The target is a DUF4936 domain-containing protein from Betaproteobacteria, possibly a single domain of it.

Target sequence: MLLNFYIYYRVAPTEAARMRAVVDAVQSALRRDTGIQGRLLRRDDDPSTWMEIYEGVTDPPRFEAALERLLAQHGFDGCLAADARRHTERFTLF

Starting nanobody, numbered sequentially along the chain: QVQLQESGGGLVQAGGSLRLSCAASGSISSDNIMGWYRQAPGKQREFVAISYDGKTEYAGSVKGRFTISRDNAKNTVYLQMNSLEPEDTAVYYCNVLKGRGNYWGQGTQVTVSA

Predicted complex (target, then binder):
């Protein structure tokens, strides 16, 4: 069973460089640990809204645990605005 | 739980060089993201340089003139600033991200005279 993750949040312009570095480091480590190549997109009509995409995940609990650990290790929460939230949507092909 | 202290600021003529240092007290690993930001009077703090995971990135306005480096054994990050311009005048801040913590130093003044 393959699960696809679509994850989004808002990023203040003053935090953009740090958050970009955090996500790049996390996605690089995830590829090494899980083989899943993530992507990072920015909403065209609202550049403060970013989306991470991870597709073809065969072991979602293991993947989510790895992602949470790497986000904590690289300081993701410290870059997120206090009133912003990381939203995770999970989709399967049907 | 991380305290940061910047040093190395001062007055320099245009075209000159300065090297900023930021010493971190407390536990910092090579995985932590460290960087430099600056704030000129009346402006918002802006990104200058960042070091993480063996990589470096620079703001376009300083690329080719500034170099970030780090000595993980000393918990210290450096900013070598060459070919300084009056527009580089600002308070320079060191930043470290560790876990949920977003740590900033007190800043060091850099003034570039024409």
């Amino acid at each position: 069973m393959l699960l696809n993750f679509y994850i989004y949040y808002r990023v203040a312009p003053t935090e953009a460089a740090r958050m970009r570095a955090v996500v790049d480091a996390v996605q690089s480590a995830l590829r090494r640990d899980t083989g899943i190549q993530g992507r990072l997109l920015r909403r065209d009509d609202d550049p403060s809204t970013w989306m991470e995409i991870y597709e073809g995940v065969t072991d979602p609990p293991r993947f989510e645990a790895a992602l949470e650990r790497l986000l904590a290790q690289h300081g993701f929460d410290g870059c997120l605005a206090a009133d912003a939230r990381r939203h995770t949507e999970r989709f399967t092909l049907f | 739980q991380v305290q940061l202290q910047e040093s190395g600021g001062g007055l320099v003529q245009a075209g000159g060089s300065l090297r900023l240092s930021c010493a971190a007290s407390g536990s910092i690993s090579s995985d932590n993201i460290m960087g430099w930001y600056r704030q000129a009077p009346g402006k918002q703090r802006e990104f200058v340089a960042i070091s993480y995971d063996g990589k470096t990135e620079y703001a376009g306005s300083v690329k080719g003139r500034f170099t970030i480096s780090r000595d993980n054994a000393k918990n210290t990050v450096y900013l070598q600033m060459n070919s300084l311009e009056p527009e580089d005048t600002a308070v320079y801040y060191c930043n470290v991200l560790k876990g949920r913590g977003n740590y900033w130093g007190q800043g060091t003044q850099v003034t570039v005279s024409a």

All structures and binding changes described here are computational predictions, not experimental observations.

## Variant 1: K98G

In the binder's CDR3, K98 makes no stable contact with the target. Replacing it with glycine gives a variant predicted to bind far better, which becomes the running best. G98 lightly brushes target residues A72 through G75, while binder I50 gains packing against target A21 and binder L97 against target G75. Removing the side chain probably lets the loop settle closer.

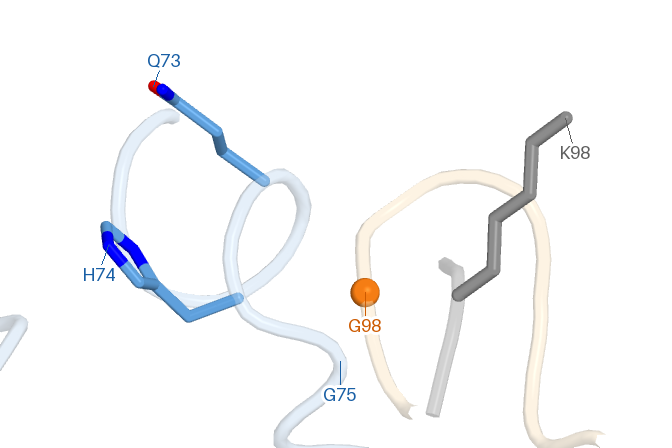
K98G near target Q73, H74 and G75, with the old side chain gray, the new residue orange and the target blue. These views use one predicted model apiece and draw its polar contacts as dashes; a bond that most other predictions lack is treated as absent in the text.

## Variant 2: K55R

K55, in the binder's CDR2, forms a salt bridge with target D24. With arginine here, the nanobody is predicted to bind worse than the running best. The salt bridge survives, but binder I50 loses its packing against target A21, so the bulkier group may shift CDR2. Lysine stays.

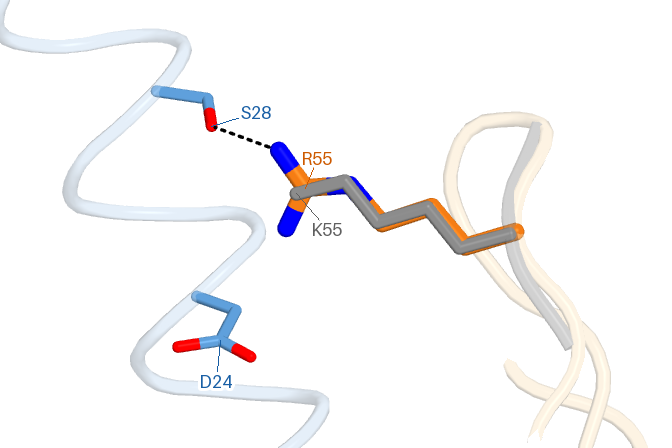
K55R beside target D24 and S28.

## Variant 3: N102Y

The binder's CDR3 residue N102 only grazes target R18 and G78. The tyrosine variant is predicted to bind far worse and is dropped. It yields no reliable model of the complex, so its contacts are unknown; a large ring may simply not fit here.

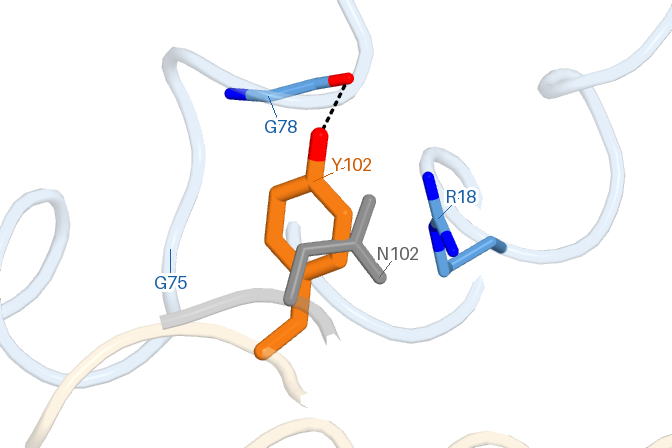
N102Y with target R18, G75 and G78.

## Variant 4: Y52I

Y52 in the binder's CDR2 lies against target A21 and D24 and hydrogen bonds to D24. Isoleucine is predicted to bind far worse, so tyrosine remains. The variant cannot be placed on the target with confidence, plausibly because isoleucine offers neither a broad ring nor a hydrogen bond donor.

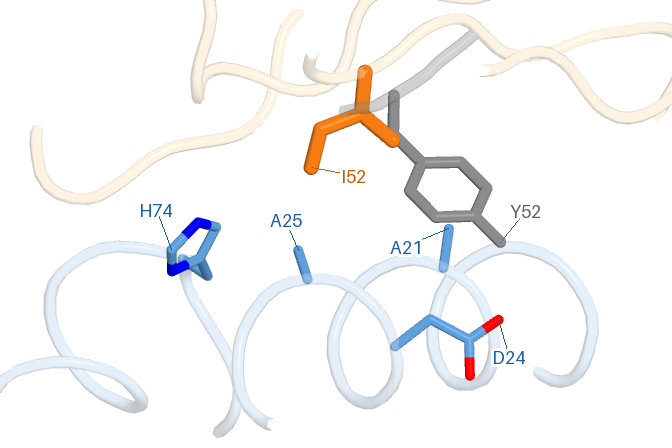
Y52I with target A21, D24, A25 and H74.

## Variant 5: G98L

Binder G98 skims the target from A72 to G75. Putting leucine in its place gives a design predicted to bind far worse, and glycine is kept. No dependable binding mode emerges. Since lysine also does worse than glycine, the loop probably needs either the space or the backbone freedom that glycine allows.

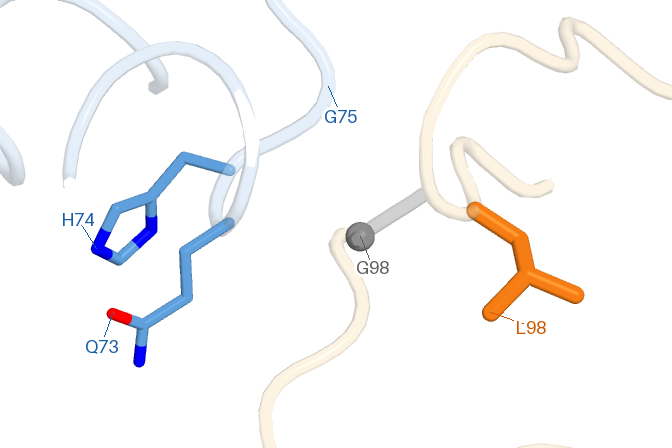
G98L next to target Q73, H74 and G75.

## Variant 6: K55Q

This mutation removes the charge of binder K55, the salt bridge partner of target D24. The variant is predicted to bind worse and is set aside. Neutral Q55 makes only slight contact with D24. Taken with the arginine result, this suggests that both the charge and the slender shape of lysine matter.

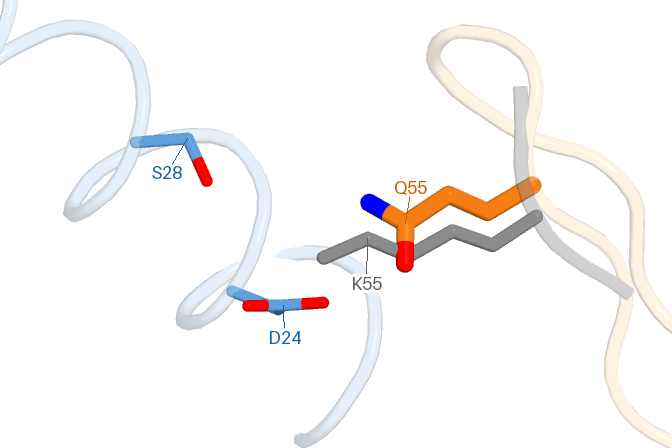
K55Q beside target D24 and S28.

## Variant 7: D31N

In the binder's CDR1, D31 hydrogen bonds to target Q73. Asparagine is predicted to bind about equally well, leaving the running best unchanged. N31 rests against target H74 instead, and binder I50 loses its packing against target A21. The negative charge appears dispensable.

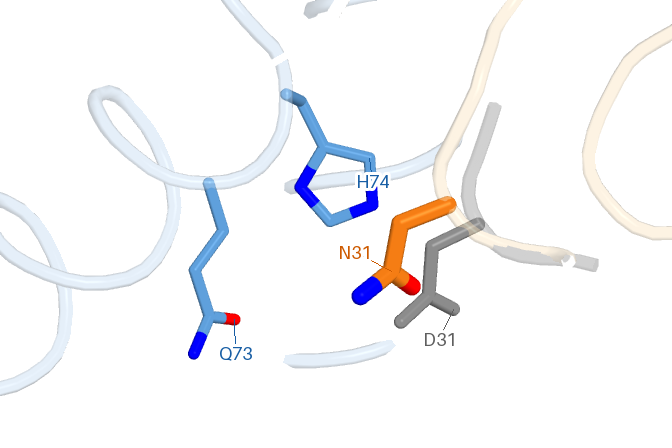
D31N near target Q73 and H74.

## Variant 8: D31L

Binder D31, with its hydrogen bond to target Q73, now becomes leucine. The nanobody is predicted to bind worse, so aspartate stays. L31 finds no lasting partner, and binder I50 again loses its packing against target A21. That loss also occurs with asparagine, so the likelier explanation is that position 31 suits a small polar residue.

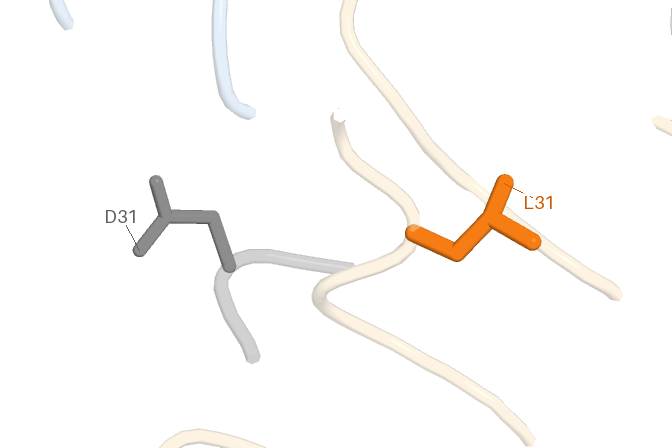
D31L, with the old binder overlaid on the new pose and no target residue near enough to draw.

## Variant 9: L97V

L97 in the binder's CDR3 packs against target G75 and C79. Shortened to valine, it gives a variant predicted to bind far worse, which is discarded. V97 keeps both contacts and adds target R18, so the contacts alone do not explain the result. The smaller side chain may fill the site less well.

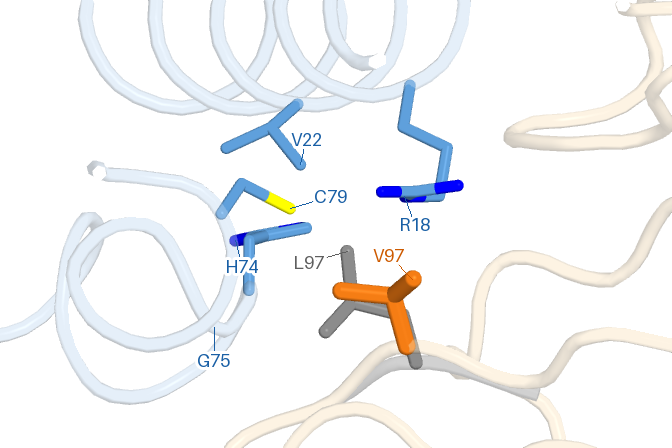
L97V among target R18, V22, H74, G75 and C79.

## Variant 10: L97I

Isoleucine keeps the size of binder L97, which rests on target G75 and C79, but moves its branch point. This variant is predicted to bind worse, and leucine is retained. I97 touches the same target residues as valine, while binder N95 stops packing against target R18. Both replacements branch next to the backbone, a shape that may fit poorly here.

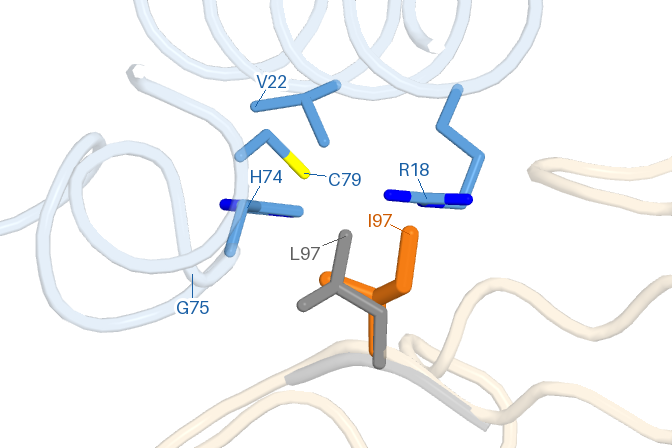
L97I among target R18, V22, H74, G75 and C79.

## Variant 11: I33F

I33 in the binder's CDR1 sits against A21 and V22 on a target helix. Phenylalanine is predicted to bind better, and this variant becomes the running best. F33 keeps both contacts and reaches target A25 and H74, although binder framework residues Y37 and W104 no longer pack against target R18. The small alanines probably leave room for a ring to cover more nonpolar surface.

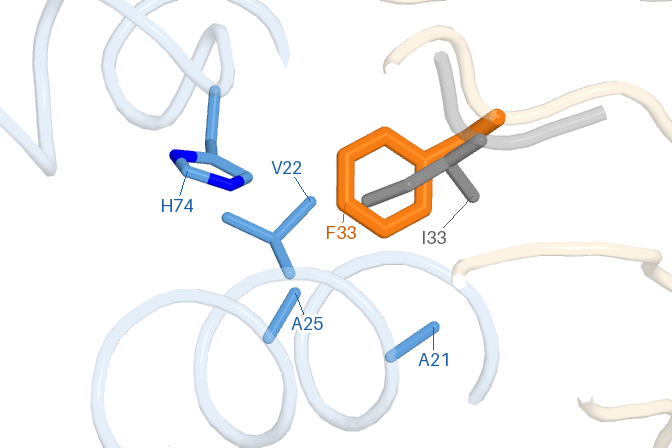
I33F with target A21, V22, A25 and H74.

## Variant 12: N95G

In the running best, the binder's CDR3 residue N95 packs against target R18 and hydrogen bonds to it. With glycine, the design is predicted to bind far worse, so asparagine stays. The model finds no convincing complex. Glycine removes a polar partner for R18 and may also loosen the base of the loop.

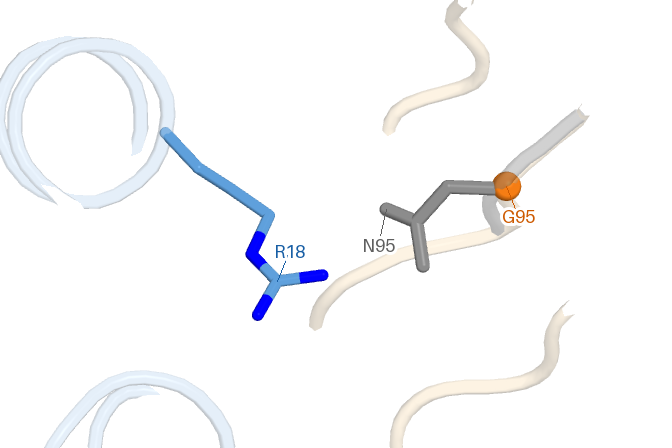
N95G near target R18, with the variant overlaid on the earlier design's pose.

## Variant 13: L97Y

Binder L97 now contacts target R18, G75 and C79. The tyrosine variant is predicted to bind better and takes over as the running best. Y97 keeps these contacts, adds target V22 and hydrogen bonds to the backbone of target G75, while binder N95 loses its packing against R18. The ring likely fills the space between the target's helices, with its hydroxyl as an anchor.

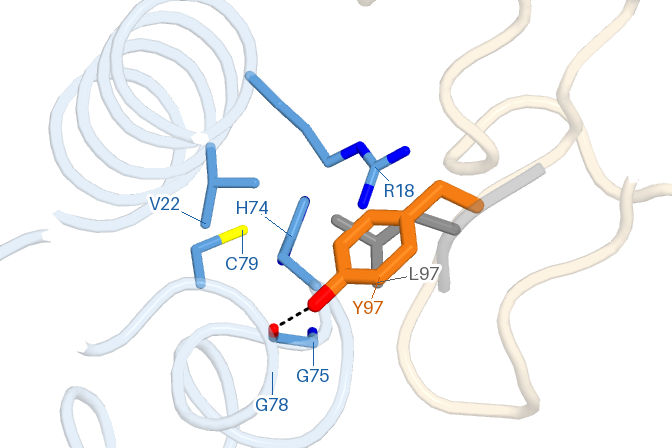
L97Y among target R18, V22, H74, G75, G78 and C79.

## Variant 14: Y52V

Valine replaces binder Y52, which packs against target A21 and D24 and hydrogen bonds to the latter. The result is predicted to bind far worse and is not kept. V52 has no persistent contact, and binder Y97 loses target V22, although binder Y37 gains a hydrogen bond to target R18. Like isoleucine, valine seems too short and nonpolar for this position.

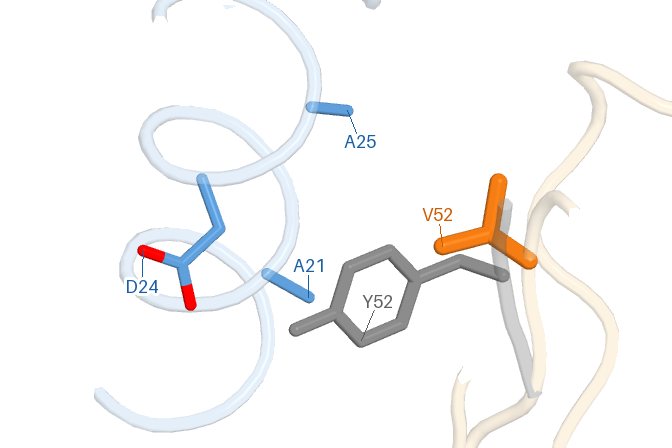
Y52V with target A21, D24 and A25.

## Variant 15: F33G

Binder F33 covers target A21, V22, A25 and H74. Reduced to glycine, it leaves a nanobody predicted to bind far worse, so phenylalanine is retained. No trustworthy pose is found. The order of phenylalanine, isoleucine and then glycine suggests that this patch rewards nonpolar bulk.

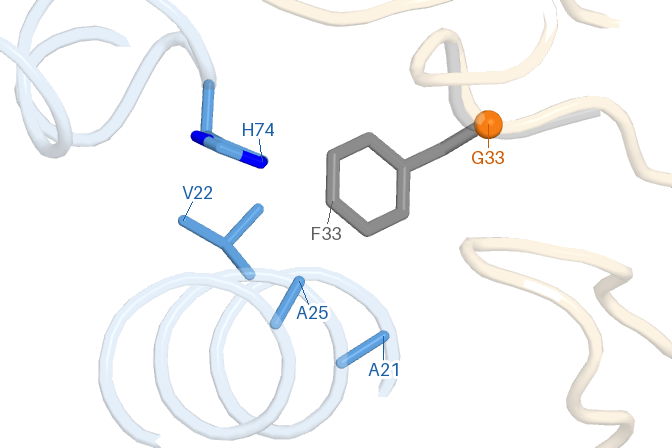
F33G with target A21, V22, A25 and H74, the variant overlaid on the earlier design's pose.

## Variant 16: Y97K

Binder Y97 packs against target R18, V22, G75 and C79 and hydrogen bonds to the G75 backbone. Lysine here is predicted to bind far worse, and tyrosine stays. The placement of this variant is uncertain. Lysine would bring a positive charge into a largely nonpolar site beside R18, which probably counts against it.

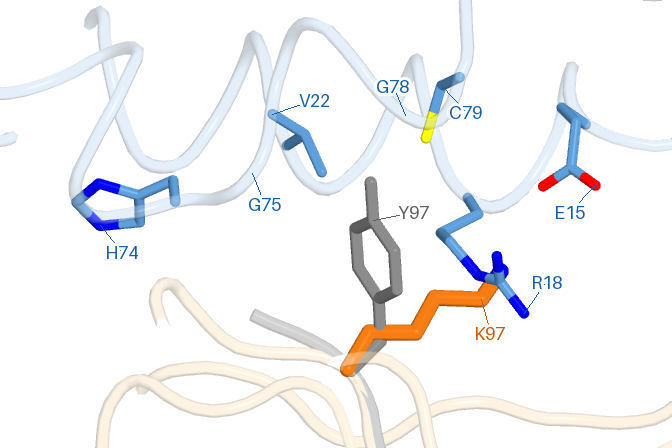
Y97K with target E15, R18, V22, H74, G75, G78 and C79, the variant overlaid on the earlier design's pose.

## Variant 17: Y52W

Binder Y52, packed against target A21 and D24 and hydrogen bonded to D24, is exchanged for tryptophan. Predicted binding is essentially unchanged, and the running best keeps tyrosine. W52 reproduces these interactions, though binder I50 loses its packing against target A21. An aromatic ring bearing a hydrogen bond donor appears to be what the two residues share and the aliphatic ones lack.

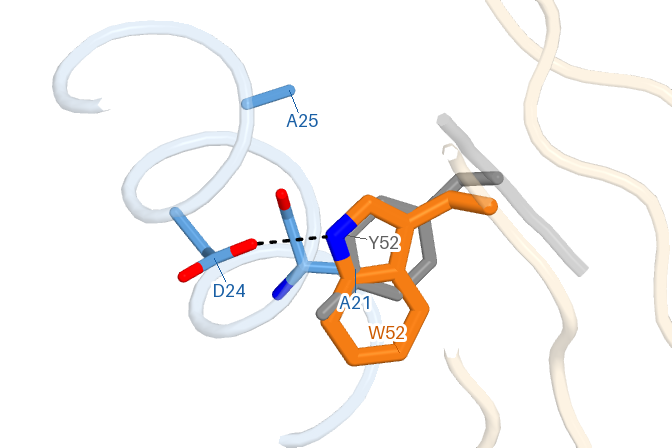
Y52W with target A21, D24 and A25.

## What the target favors

The best design overall carries I33F/L97Y/K98G. It is predicted to bind far better than the starting nanobody, and its interface is modelled with confidence.

Final sequence: QVQLQESGGGLVQAGGSLRLSCAASGSISSDNFMGWYRQAPGKQREFVAISYDGKTEYAGSVKGRFTISRDNAKNTVYLQMNSLEPEDTAVYYCNVYGGRGNYWGQGTQVTVSA

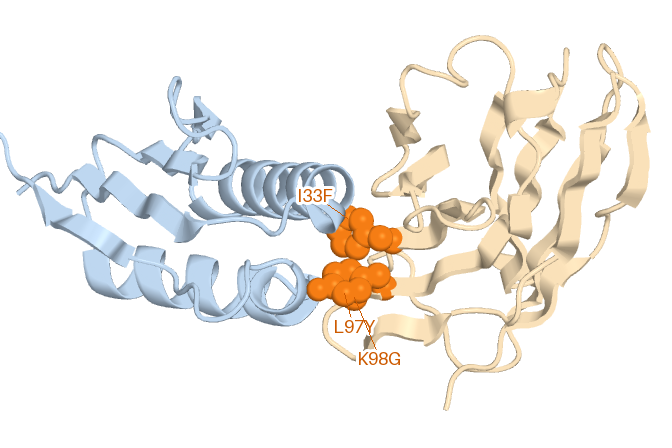
The final complex, with the target pale blue, the binder pale orange and the side chains that differ from the start as orange spheres.

The predictions favor aromatic residues at three binder positions: phenylalanine at 33 over target A21, V22, A25 and H74; tyrosine at 97 among target R18, V22, G75 and C79; and tyrosine or tryptophan at 52, hydrogen bonded to target D24. They also favor glycine at binder position 98, beside G99, whose backbone hydrogen bonds to that of target Q73 in the final model. Binder F47 and I50 add packing along the target helix from A17 to A21, though neither is varied here.

Among the binder's polar residues, the predictions favor lysine at 55 for target D24, asparagine at 95 for target R18, and aspartate or asparagine at 31 near target Q73 and H74. They weigh against glycine at binder positions 33 and 95, valine or isoleucine at 52 and 97, lysine at 97, arginine or glutamine at 55, leucine at 31, long side chains at 98 and tyrosine at 102.